Mutating an antibody Fv against a Fis-like DNA-binding protein

The target was a putative Fis-like DNA-binding protein from a Pseudomonadales bacterium, or possibly one domain of it. The site spanned helices and adjoining loops.

Target sequence: MAKKNISKAVRRTVEAYIADMEDQEITDLYELVLKEVEAPMLNSVLRHTGNNQSKTATMLGLSRGTLRKKLRKYRLL

Starting Fv: VH: DVHLQESGPGLVKPSQSLSLTCYVTGYSIIRGDNSTWIRQFPGNKLEWMGYISPLGLTYYNPSLKNRISITRDTSKNQFFLKLNSVTAEDTASYYCAAALSNEYYLWEYWGQGTTLTVSS VL: QIVLTQSPAIMSASPGEKVTLTCSASSTIIRAHMYWYQQKPGSSPKLWIYSASKLASGVPARFSGSGSGTSYSLTISSLEAEDGASYFCHQDYESPYTFGGGTKLEIK

Folding the sequences together gives this model.
Amino acid sequence: MAKKNISKAVRRTVEAYIADMEDQEITDLYELVLKEVEAPMLNSVLRHTGNNQSKTATMLGLSRGTLRKKLRKYRLL
Amino acid sequence: DVHLQESGPGLVKPSQSLSLTCYVTGYSIIRGDNSTWIRQFPGNKLEWMGYISPLGLTYYNPSLKNRISITRDTSKNQFFLKLNSVTAEDTASYYCAAALSNEYYLWEYWGQGTTLTVSS
Amino acid sequence: QIVLTQSPAIMSASPGEKVTLTCSASSTIIRAHMYWYQQKPGSSPKLWIYSASKLASGVPARFSGSGSGTSYSLTISSLEAEDGASYFCHQDYESPYTFGGGTKLEIK
């Protein structure tokens, strides 16, 4: 399978969402999209490291403090 | 106050499609958490069928992948289940469910359920 | 897929007794993704415990949840007549998300 373009997937999803909303007020799009990307990324790396937060933070290029905040935000702790 | 209510035909013939609607009040399907379908077979076994996210992305149980479709109408705050090519094994009570959460609490709401029988 | 096994399928106990229900997973689950539901006849399941040990809103303090990895439990410290129900464990750690087969708790 040719590499799927994550940028294209995000663009299609955002465009579809905006179209689906028609005249409805859109206020939370940034966080909606961020959640759909961050949660599975964090979870996948956590599974890979066997729940090792130090290794997970290193792989993601995040501080351990930042990683913990995101894990709590998405209920992955 | 959050309320979910399923609506559907009650009886479907084998090989046809079942279609259900979840009516949602007090909660926005575009701002909360996932909008989920769950069924409970005779004998009480529960099966997660799939969900549609607030962003409109769908995720399905692989056992149903080629037969299931979950869609929504954001203007009516409703979401839908379609299951194709049904057999008697699809006879179950069907529930819609939704969640609200923050980092400390999870609230989850279920509809009353609607029984759907697949029979000639 | 992660298979959740609950035993026994039916349990009887008297008011005032301590009751422990178990849920065994076929592979490791993170506590944040382990749930318990209570269901009474004629009603939909209700979220009872989430994140393995946190009580849902309105759940009496006599209930508790514990466990990690592949072994989880729900404990009722002093059984009351209203606790008679079926209890299901559930995981949303790995798709497909799954439920245990349930334990029916009968009072008397």
């Amino acid at each position: 399978m040719a590499k799927k373009n994550i940028s294209k997937a995000v663009r299609r999803t955002v465009e579809a969402y905006i179209a689906d909303m028609e005249d409805q007020e859109i206020t939370d799009l940034y966080e909606l999209v961020l959640k759909e990307v961050e949660a599975p990324m964090l979870n996948s790396v956590l599974r890979h490291t066997g729940n090792n937060q130090s290794k997970t933070a290193t792989m993601l290029g995040l501080s351990r403090g930042t990683l913990r905040k995101k894990l709590r935000k998405y209920r992955l702790l | 106050d959050v309320h979910l209510q399923e609506s559907g035909p009650g009886l479907v013939k084998p090989s046809q499609s079942l279609s259900l609607t979840c009516y949602v009040t007090g909660y926005s399907i575009i701002r909360g958490d996932n909008s989920t379908w769950i069924r409970q077979f005779p004998g009480n076994k529960l099966e997660w069928m799939g969900y549609i996210s607030p962003l409109g992305l769908t995720y399905y149980n692989p056992s149903l992948k080629n037969r299931i479709s979950i869609t929504r109408d954001t203007s009516k705050n409703q979401f839908f289940l379609k299951l194709n090519s049904v057999t008697a094994e699809d006879t179950a009570s069907y529930y819609c469910a939704a969640a609200l959460s923050n980092e400390y609490y999870l609230w989850e709401y279920w509809g009353q359920g609607t029984t759907l029988t697949v029979s000639s | 897929q992660i298979v959740l096994t609950q035993s026994p399928a039916i349990m009887s106990a008297s008011p005032g007794e301590k009751v422990t229900l178990t849920c065994s997973a076929s592979s490791t689950i993170i506590r944040a993704h382990m749930y318990w539901y209570q269901q009474k006849p004629g009603s939909s399941p209700k979220l009872w415990i989430y994140s393995a040990s946190k009580l849902a809103s309105g759940v009496p303090a006599r209930f508790s949840g514990s466990g990690s990895g592949t072994s989880y439990s729900l404990t009722i410290s002093s059984l009351e007549a209203e606790d008679g129900a079926s209890y299901f464990c559930h995981q949303d750690y790995e798709s497909p998300y799954t439920f245990g087969g349930g334990t029916k708790l009968e009072i008397k």

All structures and binding effects here were computed, and confirming them would take experiments. HC and LC mark the antibody's heavy and light chains, each numbered sequentially; unmarked residues belong to the target. Each step began from the best design so far, the parent sequence.

The first step was HC Leu57Phe/Tyr105Phe/Leu106Met with LC His33Gly. HC Leu57 had rested against Thr13 and Glu36, and LC His33 against Leu76, while the others grazed Arg75. With these mutations in place, the target was predicted to be engaged far worse than by the parent sequence. No reliable pose emerged, so contacts could not explain the loss.

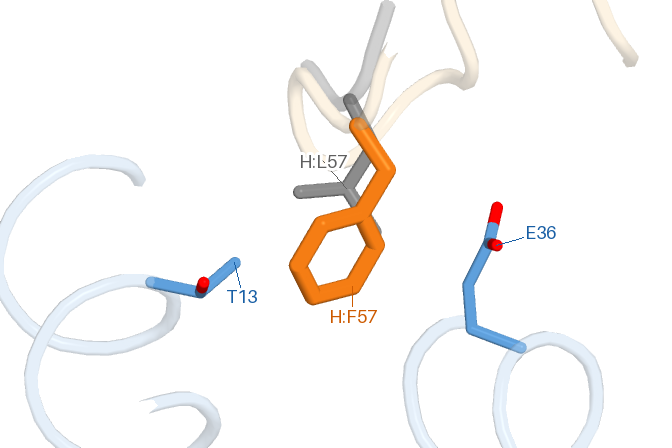
HC Leu57Phe is shown with the old side chain gray, the new one orange, and target Thr13 and Glu36 blue. Here and below, any dashes link polar atoms that lie close in one sampled model; the text follows the consensus of the predictions, so the two can differ.

Next came HC Asn102Phe/Tyr104Val with LC Ala32Gly/Tyr93Gln. Both HC residues had skimmed Arg75, LC Ala32 had touched Leu76, and LC Tyr93 had held Arg47 through packing and a backbone hydrogen bond. As for this set, the antibody ended up binding worse in the prediction. LC Ile30 gained contact with Leu76, but the new residues made glancing contacts at most. Releasing Arg47 probably contributed.

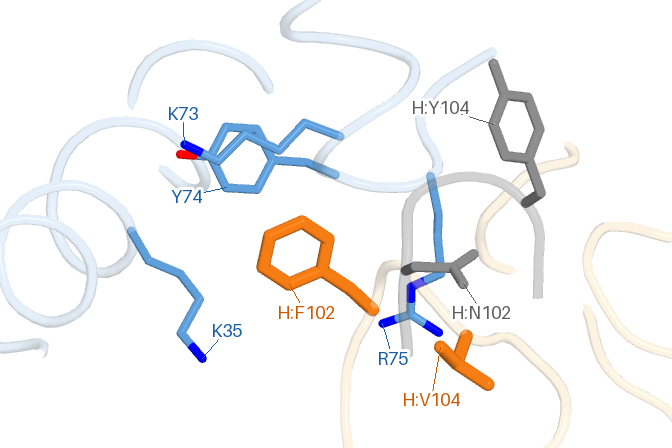
HC Asn102Phe/Tyr104Val is shown with target Lys35, Lys73 and Arg75, the old binder overlaid on the new pose.

HC Ile30Pro/Arg31Pro/Leu57Phe was paired with LC Ile30Pro. HC Ile30 had touched Met21, HC Arg31 the Glu25 backbone, HC Leu57 Thr13 and Glu36, and LC Ile30 Asn51. With these introduced, predicted affinity fell sharply, and no dependable pose remained. Prolines may have distorted the loops, or the recurring phenylalanine may have fitted poorly.

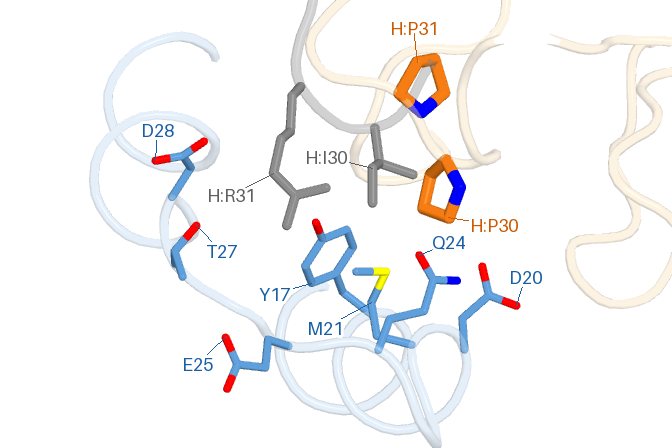
HC Ile30Pro/Arg31Pro is shown near target Tyr17, Met21, Glu25 and Asp28.

HC Arg31Leu/Leu55Asn/Asn102Lys/Glu103Met followed. HC Leu55 had nestled among Thr13, Tyr17, Leu32, Val33 and Glu36; HC Arg31 had bonded to Glu25, and the others had brushed Arg75. Against the parent sequence, computed binding was far worse. The pose was uncertain, but a polar amide would plausibly suit the leucine's largely hydrophobic patch badly.

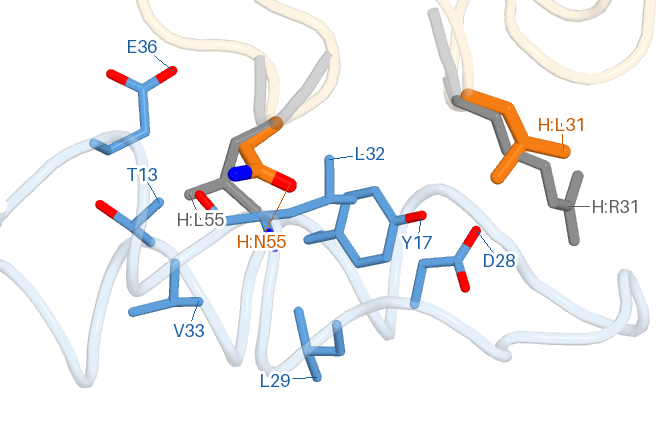
HC Arg31Leu/Leu55Asn is laid onto the earlier pose, with target Tyr17, Asp28, Leu32 and Val33.

The next step combined HC Ile30Thr with LC Ile30Arg/Ala32Ser/Glu94Asp. The old residues had touched Met21, Asn51, Leu76 and, faintly, Arg47, respectively. With these in place, the target was predicted to be engaged better, and the variant became the parent sequence.

HC Thr30 kept Met21 and added packing and a backbone hydrogen bond with Tyr17, although HC Arg31 released Glu25. LC Arg30 hydrogen-bonded to Asn43 and the Leu76 backbone and lay along Leu76 and Leu77, despite the like charge of nearby Arg47. LC Ser32 bonded to the Arg75 and Leu77 backbones, and LC Asp94 formed a salt bridge with Arg47. Supplying hydrogen-bond partners to the target's C-terminal backbone likely helped, though no mutation was tested alone.

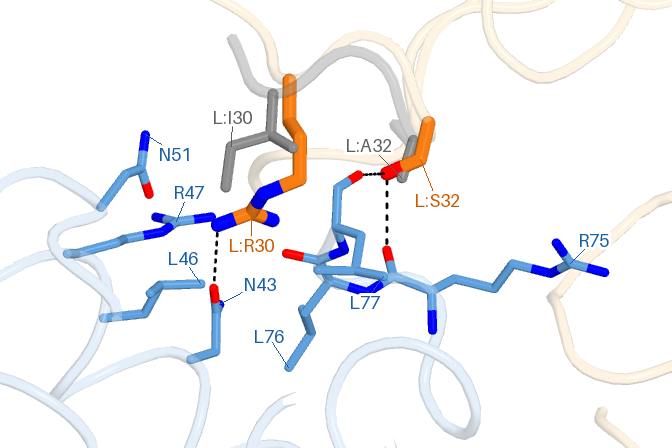
LC Ile30Arg/Ala32Ser is shown with target Asn43, Arg47, Arg75, Leu76 and Leu77.

HC Ser53Leu/Leu57Met then came with LC Arg30Leu/Tyr93Asp. Both HC residues had bordered Glu36, LC Arg30 had linked Asn43 to the C-terminal tail, and LC Tyr93 had held Arg47. As for this combination, the antibody ended up with far weaker predicted binding. The new HC residues lay against Glu36, but neither new LC residue kept a steady contact. HC Tyr59 also lost its hydrogen bond to Glu36, and LC Asp94 its salt bridge, suggesting damage at both ends of the site.

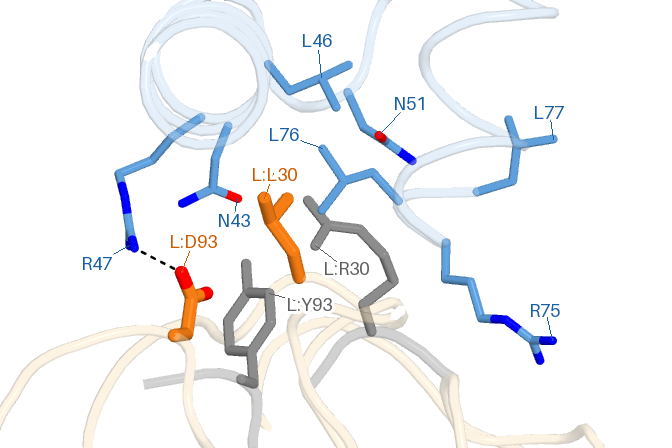
LC Arg30Leu/Tyr93Asp is shown with target Asn43, Arg47, Leu76 and Leu77.

HC Tyr104Ala with LC Ser32Thr/Tyr93Glu/Asp94Tyr changed residues that had contacted Arg75, the tail backbone and Arg47. With these introduced, modelled affinity fell. HC Ala104 lost contact, and LC Thr32 touched Leu77 without serine's hydrogen bonds. At Arg47, LC Glu93 kept only the backbone bond and LC Tyr94 offered only packing. Simple contact apparently could not replace the lost polar interactions.

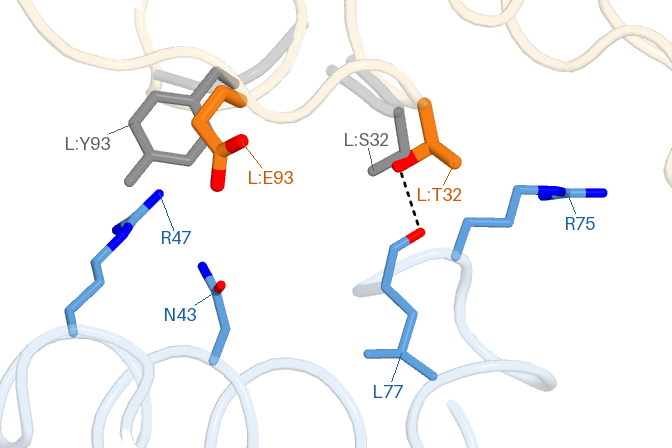
LC Ser32Thr/Tyr93Glu is shown with target Asn43, Arg47, Arg75 and Leu77.

Of the residues changed in HC Ser35Leu/Asn102Asp/Tyr104Phe/Trp107Tyr, only HC Tyr104 and, faintly, HC Asn102 had met the target, both at Arg75. Compared with the parent sequence, the variant was predicted to bind worse. None of the replacements made steady contact. The contacts explained little, and altered packing within the antibody may have mattered.

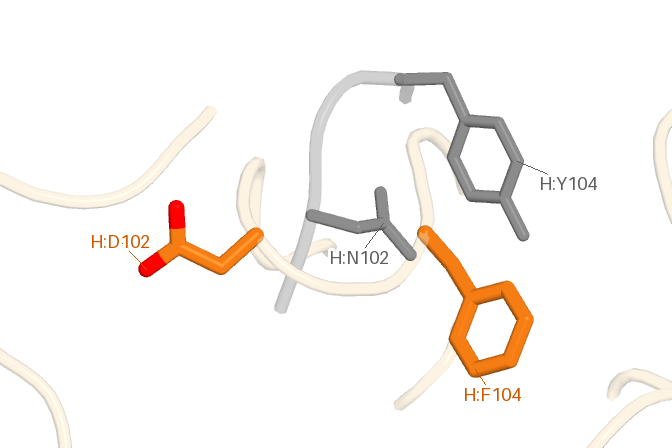
HC Asn102Asp/Tyr104Phe is shown with the old binder overlaid on the new pose and no target residues drawn.

HC Asp33Val/Ser53Leu was tried with LC Tyr93Leu/Asp94Glu. HC Asp33 had paired with Lys35, HC Ser53 had grazed Glu36, and both LC residues had held Arg47. With these in place, the target was expected to be engaged less well. HC Leu53 leaned on Glu36, but the other new residues lost contact, while HC Thr30 lost its Tyr17 packing and HC Arg31 a salt bridge with Asp28. LC Glu94 kept the charge without the bridge, hinting that geometry mattered too.

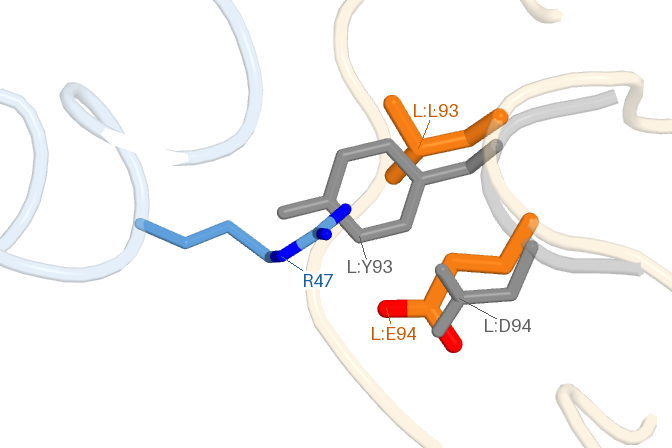
LC Tyr93Leu/Asp94Glu is shown with target Arg47.

HC Arg31Val/Leu55Asn/Leu57Phe with LC Arg30Trp replaced the partner of Asp28, both leucines beside Thr13 and Glu36, and the arginine on the tail. As for these mutations, the antibody ended up binding far worse by computation. It had no trustworthy pose, as in earlier variants carrying HC Leu55Asn or HC Leu57Phe, which cast suspicion on both without isolating either.

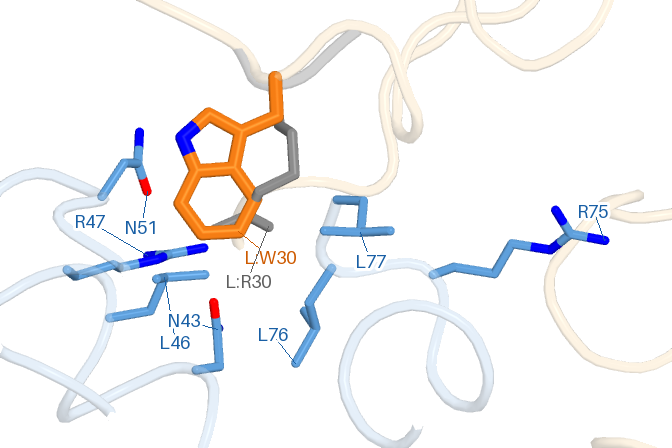
LC Arg30Trp is laid onto the earlier pose, with target Asn43, Arg47, Leu76 and Leu77.

Another step joined HC Thr30Pro/Arg31Asn/Tyr59Phe to LC Ser32Thr. The old residues had made polar contacts with Tyr17, Asp28, Glu36 and the tail backbone, respectively. With these introduced, predicted affinity fell steeply. The complex could not be placed reliably, but removing the charge facing Asp28 and the hydroxyl facing Glu36 were plausible costs.

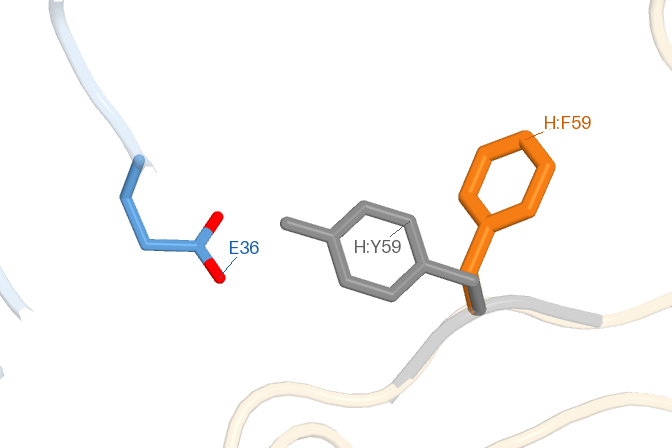
HC Tyr59Phe is laid onto the earlier pose beside target Glu36.

HC Thr30Lys/Asp33Glu with LC Arg30Lys/Tyr93Phe altered partners of Tyr17, Lys35, the tail and Arg47. Relative to the parent sequence, computed binding was worse. HC Lys30 traded Tyr17 packing for a bond to the Glu25 backbone, and HC Glu33 kept Lys35, but framework residues HC Arg72 and HC Thr74 lost their bonds to Asp20. LC Lys30 and LC Phe93 retained only hydrogen bonds, to Leu76 and Arg47 respectively. Lysine perhaps could not match the reach of arginine's broad guanidinium group.

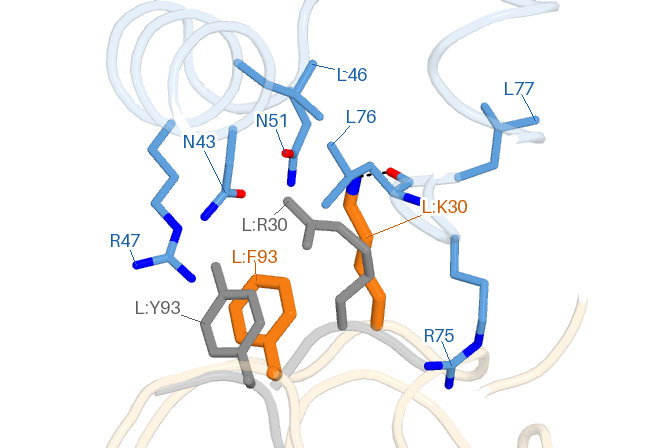
LC Arg30Lys/Tyr93Phe is shown with target Asn43, Arg47, Leu76 and Leu77.

Next was HC Asp33Ser/Ser53Gly/Glu103Asp/Tyr104Gly. HC Asp33 had bridged to Lys35, HC Ser53 had grazed Glu36, and the others had met Arg75 through a backbone hydrogen bond and packing. With these in place, the target was predicted to be engaged better, and this became the parent sequence. HC Asp103 only skimmed Arg75 and the rest made no steady contact, so their contacts did not explain the gain. The smaller residues together may have let the loops settle, although shrinking HC Tyr104 had earlier accompanied losses.

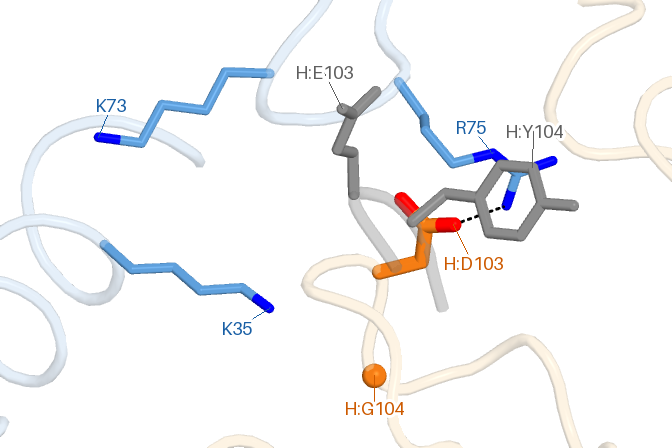
HC Glu103Asp/Tyr104Gly is shown with target Lys35, Lys73 and Arg75, the old binder overlaid on the new pose.

HC Asp103Glu/Gly104Tyr was then combined with LC Arg30Met/Ser32Ala. The HC pair had hardly met the target, whereas the LC pair had bonded to the tail backbone. As for this set, the antibody ended up with weaker predicted binding. HC Tyr104 lay against Lys73 and Arg75, LC Met30 against Asn51, and LC Ala32 against Leu76. Neither new LC side chain could donate a hydrogen bond, which probably outweighed the added packing.

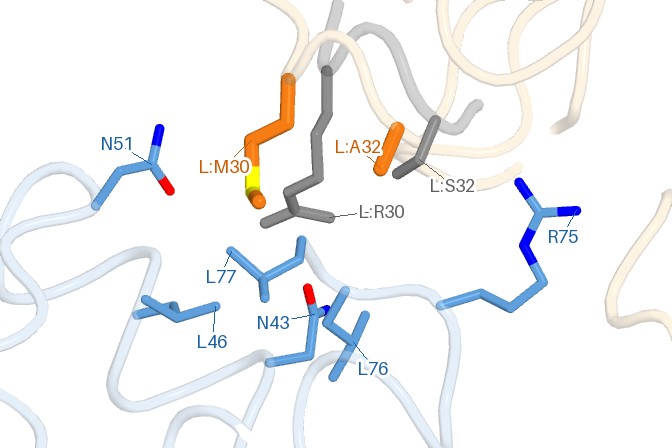
LC Arg30Met/Ser32Ala is shown with target Asn43, Asn51, Arg75 and Leu76.

HC Leu57Ala/Asn102Thr came with LC Ser51Thr/Tyr93Gly. HC Leu57 had covered Thr13 and Glu36, LC Ser51 had brushed Arg75, and LC Tyr93 had held Arg47. With these introduced, modelled affinity fell greatly. Among the new residues only LC Gly93 kept a contact, its backbone bond to Arg47. Hydrogen bonds gained elsewhere seemingly could not repay the lost leucine and tyrosine packing.

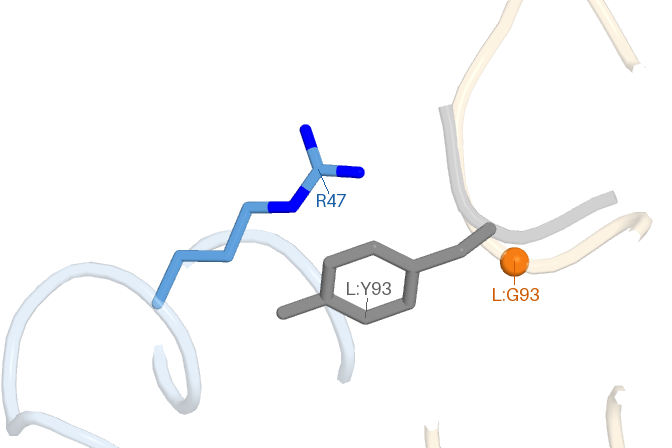
LC Tyr93Gly is shown with target Arg47.

HC Gly53Ser/Asp103Glu/Trp107Ser was paired with LC Arg30Met. Only LC Arg30, on Asn43 and the tail, had made substantial contact. Set against the parent sequence, the variant was predicted to bind worse. HC Glu103 gained a backbone bond to Arg75, and LC Met30 lay along Leu76 and Leu77 without hydrogen bonds. This again suggested that arginine's polar tip mattered, though the HC mutations may have contributed.

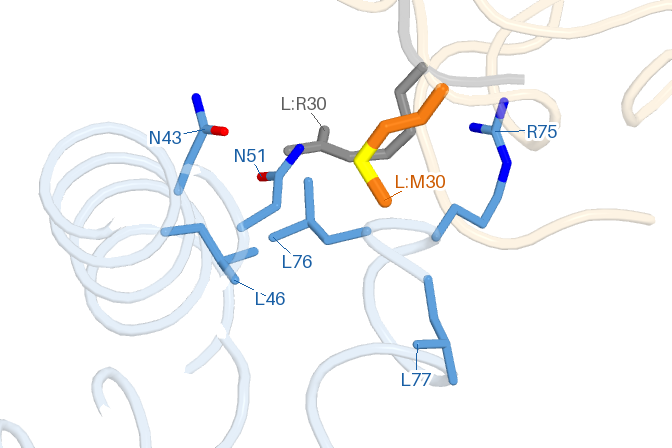
LC Arg30Met is shown with target Asn43, Leu76 and Leu77.

The best design carried HC Ile30Thr/Asp33Ser/Ser53Gly/Glu103Asp/Tyr104Gly and LC Ile30Arg/Ala32Ser/Glu94Asp. It was predicted to bind far better than the starting Fv, with a confidently modelled interface.

Final Fv: VH: DVHLQESGPGLVKPSQSLSLTCYVTGYSITRGSNSTWIRQFPGNKLEWMGYIGPLGLTYYNPSLKNRISITRDTSKNQFFLKLNSVTAEDTASYYCAAALSNDGYLWEYWGQGTTLTVSS VL: QIVLTQSPAIMSASPGEKVTLTCSASSTIRRSHMYWYQQKPGSSPKLWIYSASKLASGVPARFSGSGSGTSYSLTISSLEAEDGASYFCHQDYDSPYTFGGGTKLEIK

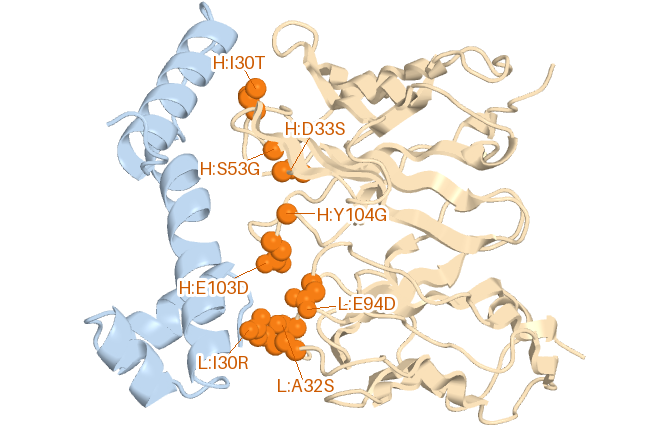
The final complex is shown with the target pale blue, the binder pale orange and the mutated side chains as orange spheres.

On the heavy chain, the predictions favored leucines at HC 55 and HC 57 on the helical patch around Thr13 and Glu36, with HC Pro54 against Leu32 and the HC Tyr59 hydroxyl facing Glu36. Around these sat HC Thr30 on Tyr17 and Met21, HC Thr74 on Asp20 and Gln24, and arginines at HC 31 and HC 72 opposite Asp28 and Asp20. Small residues at HC 33, 53, 103 and 104 were favored as a group, for unclear reasons.

On the light chain, they favored hydrogen-bond donors at the target's tail, namely LC Arg30, LC Ser32 and LC Tyr35, with the ring of LC Tyr93 and the short acidic LC Asp94 meeting Arg47. Although mutations were always tested in groups, the predictions argued against prolines at HC 30, a polar residue at HC 55, an aromatic or tiny one at HC 57, nonpolar residues at LC 30, and replacing LC Tyr93.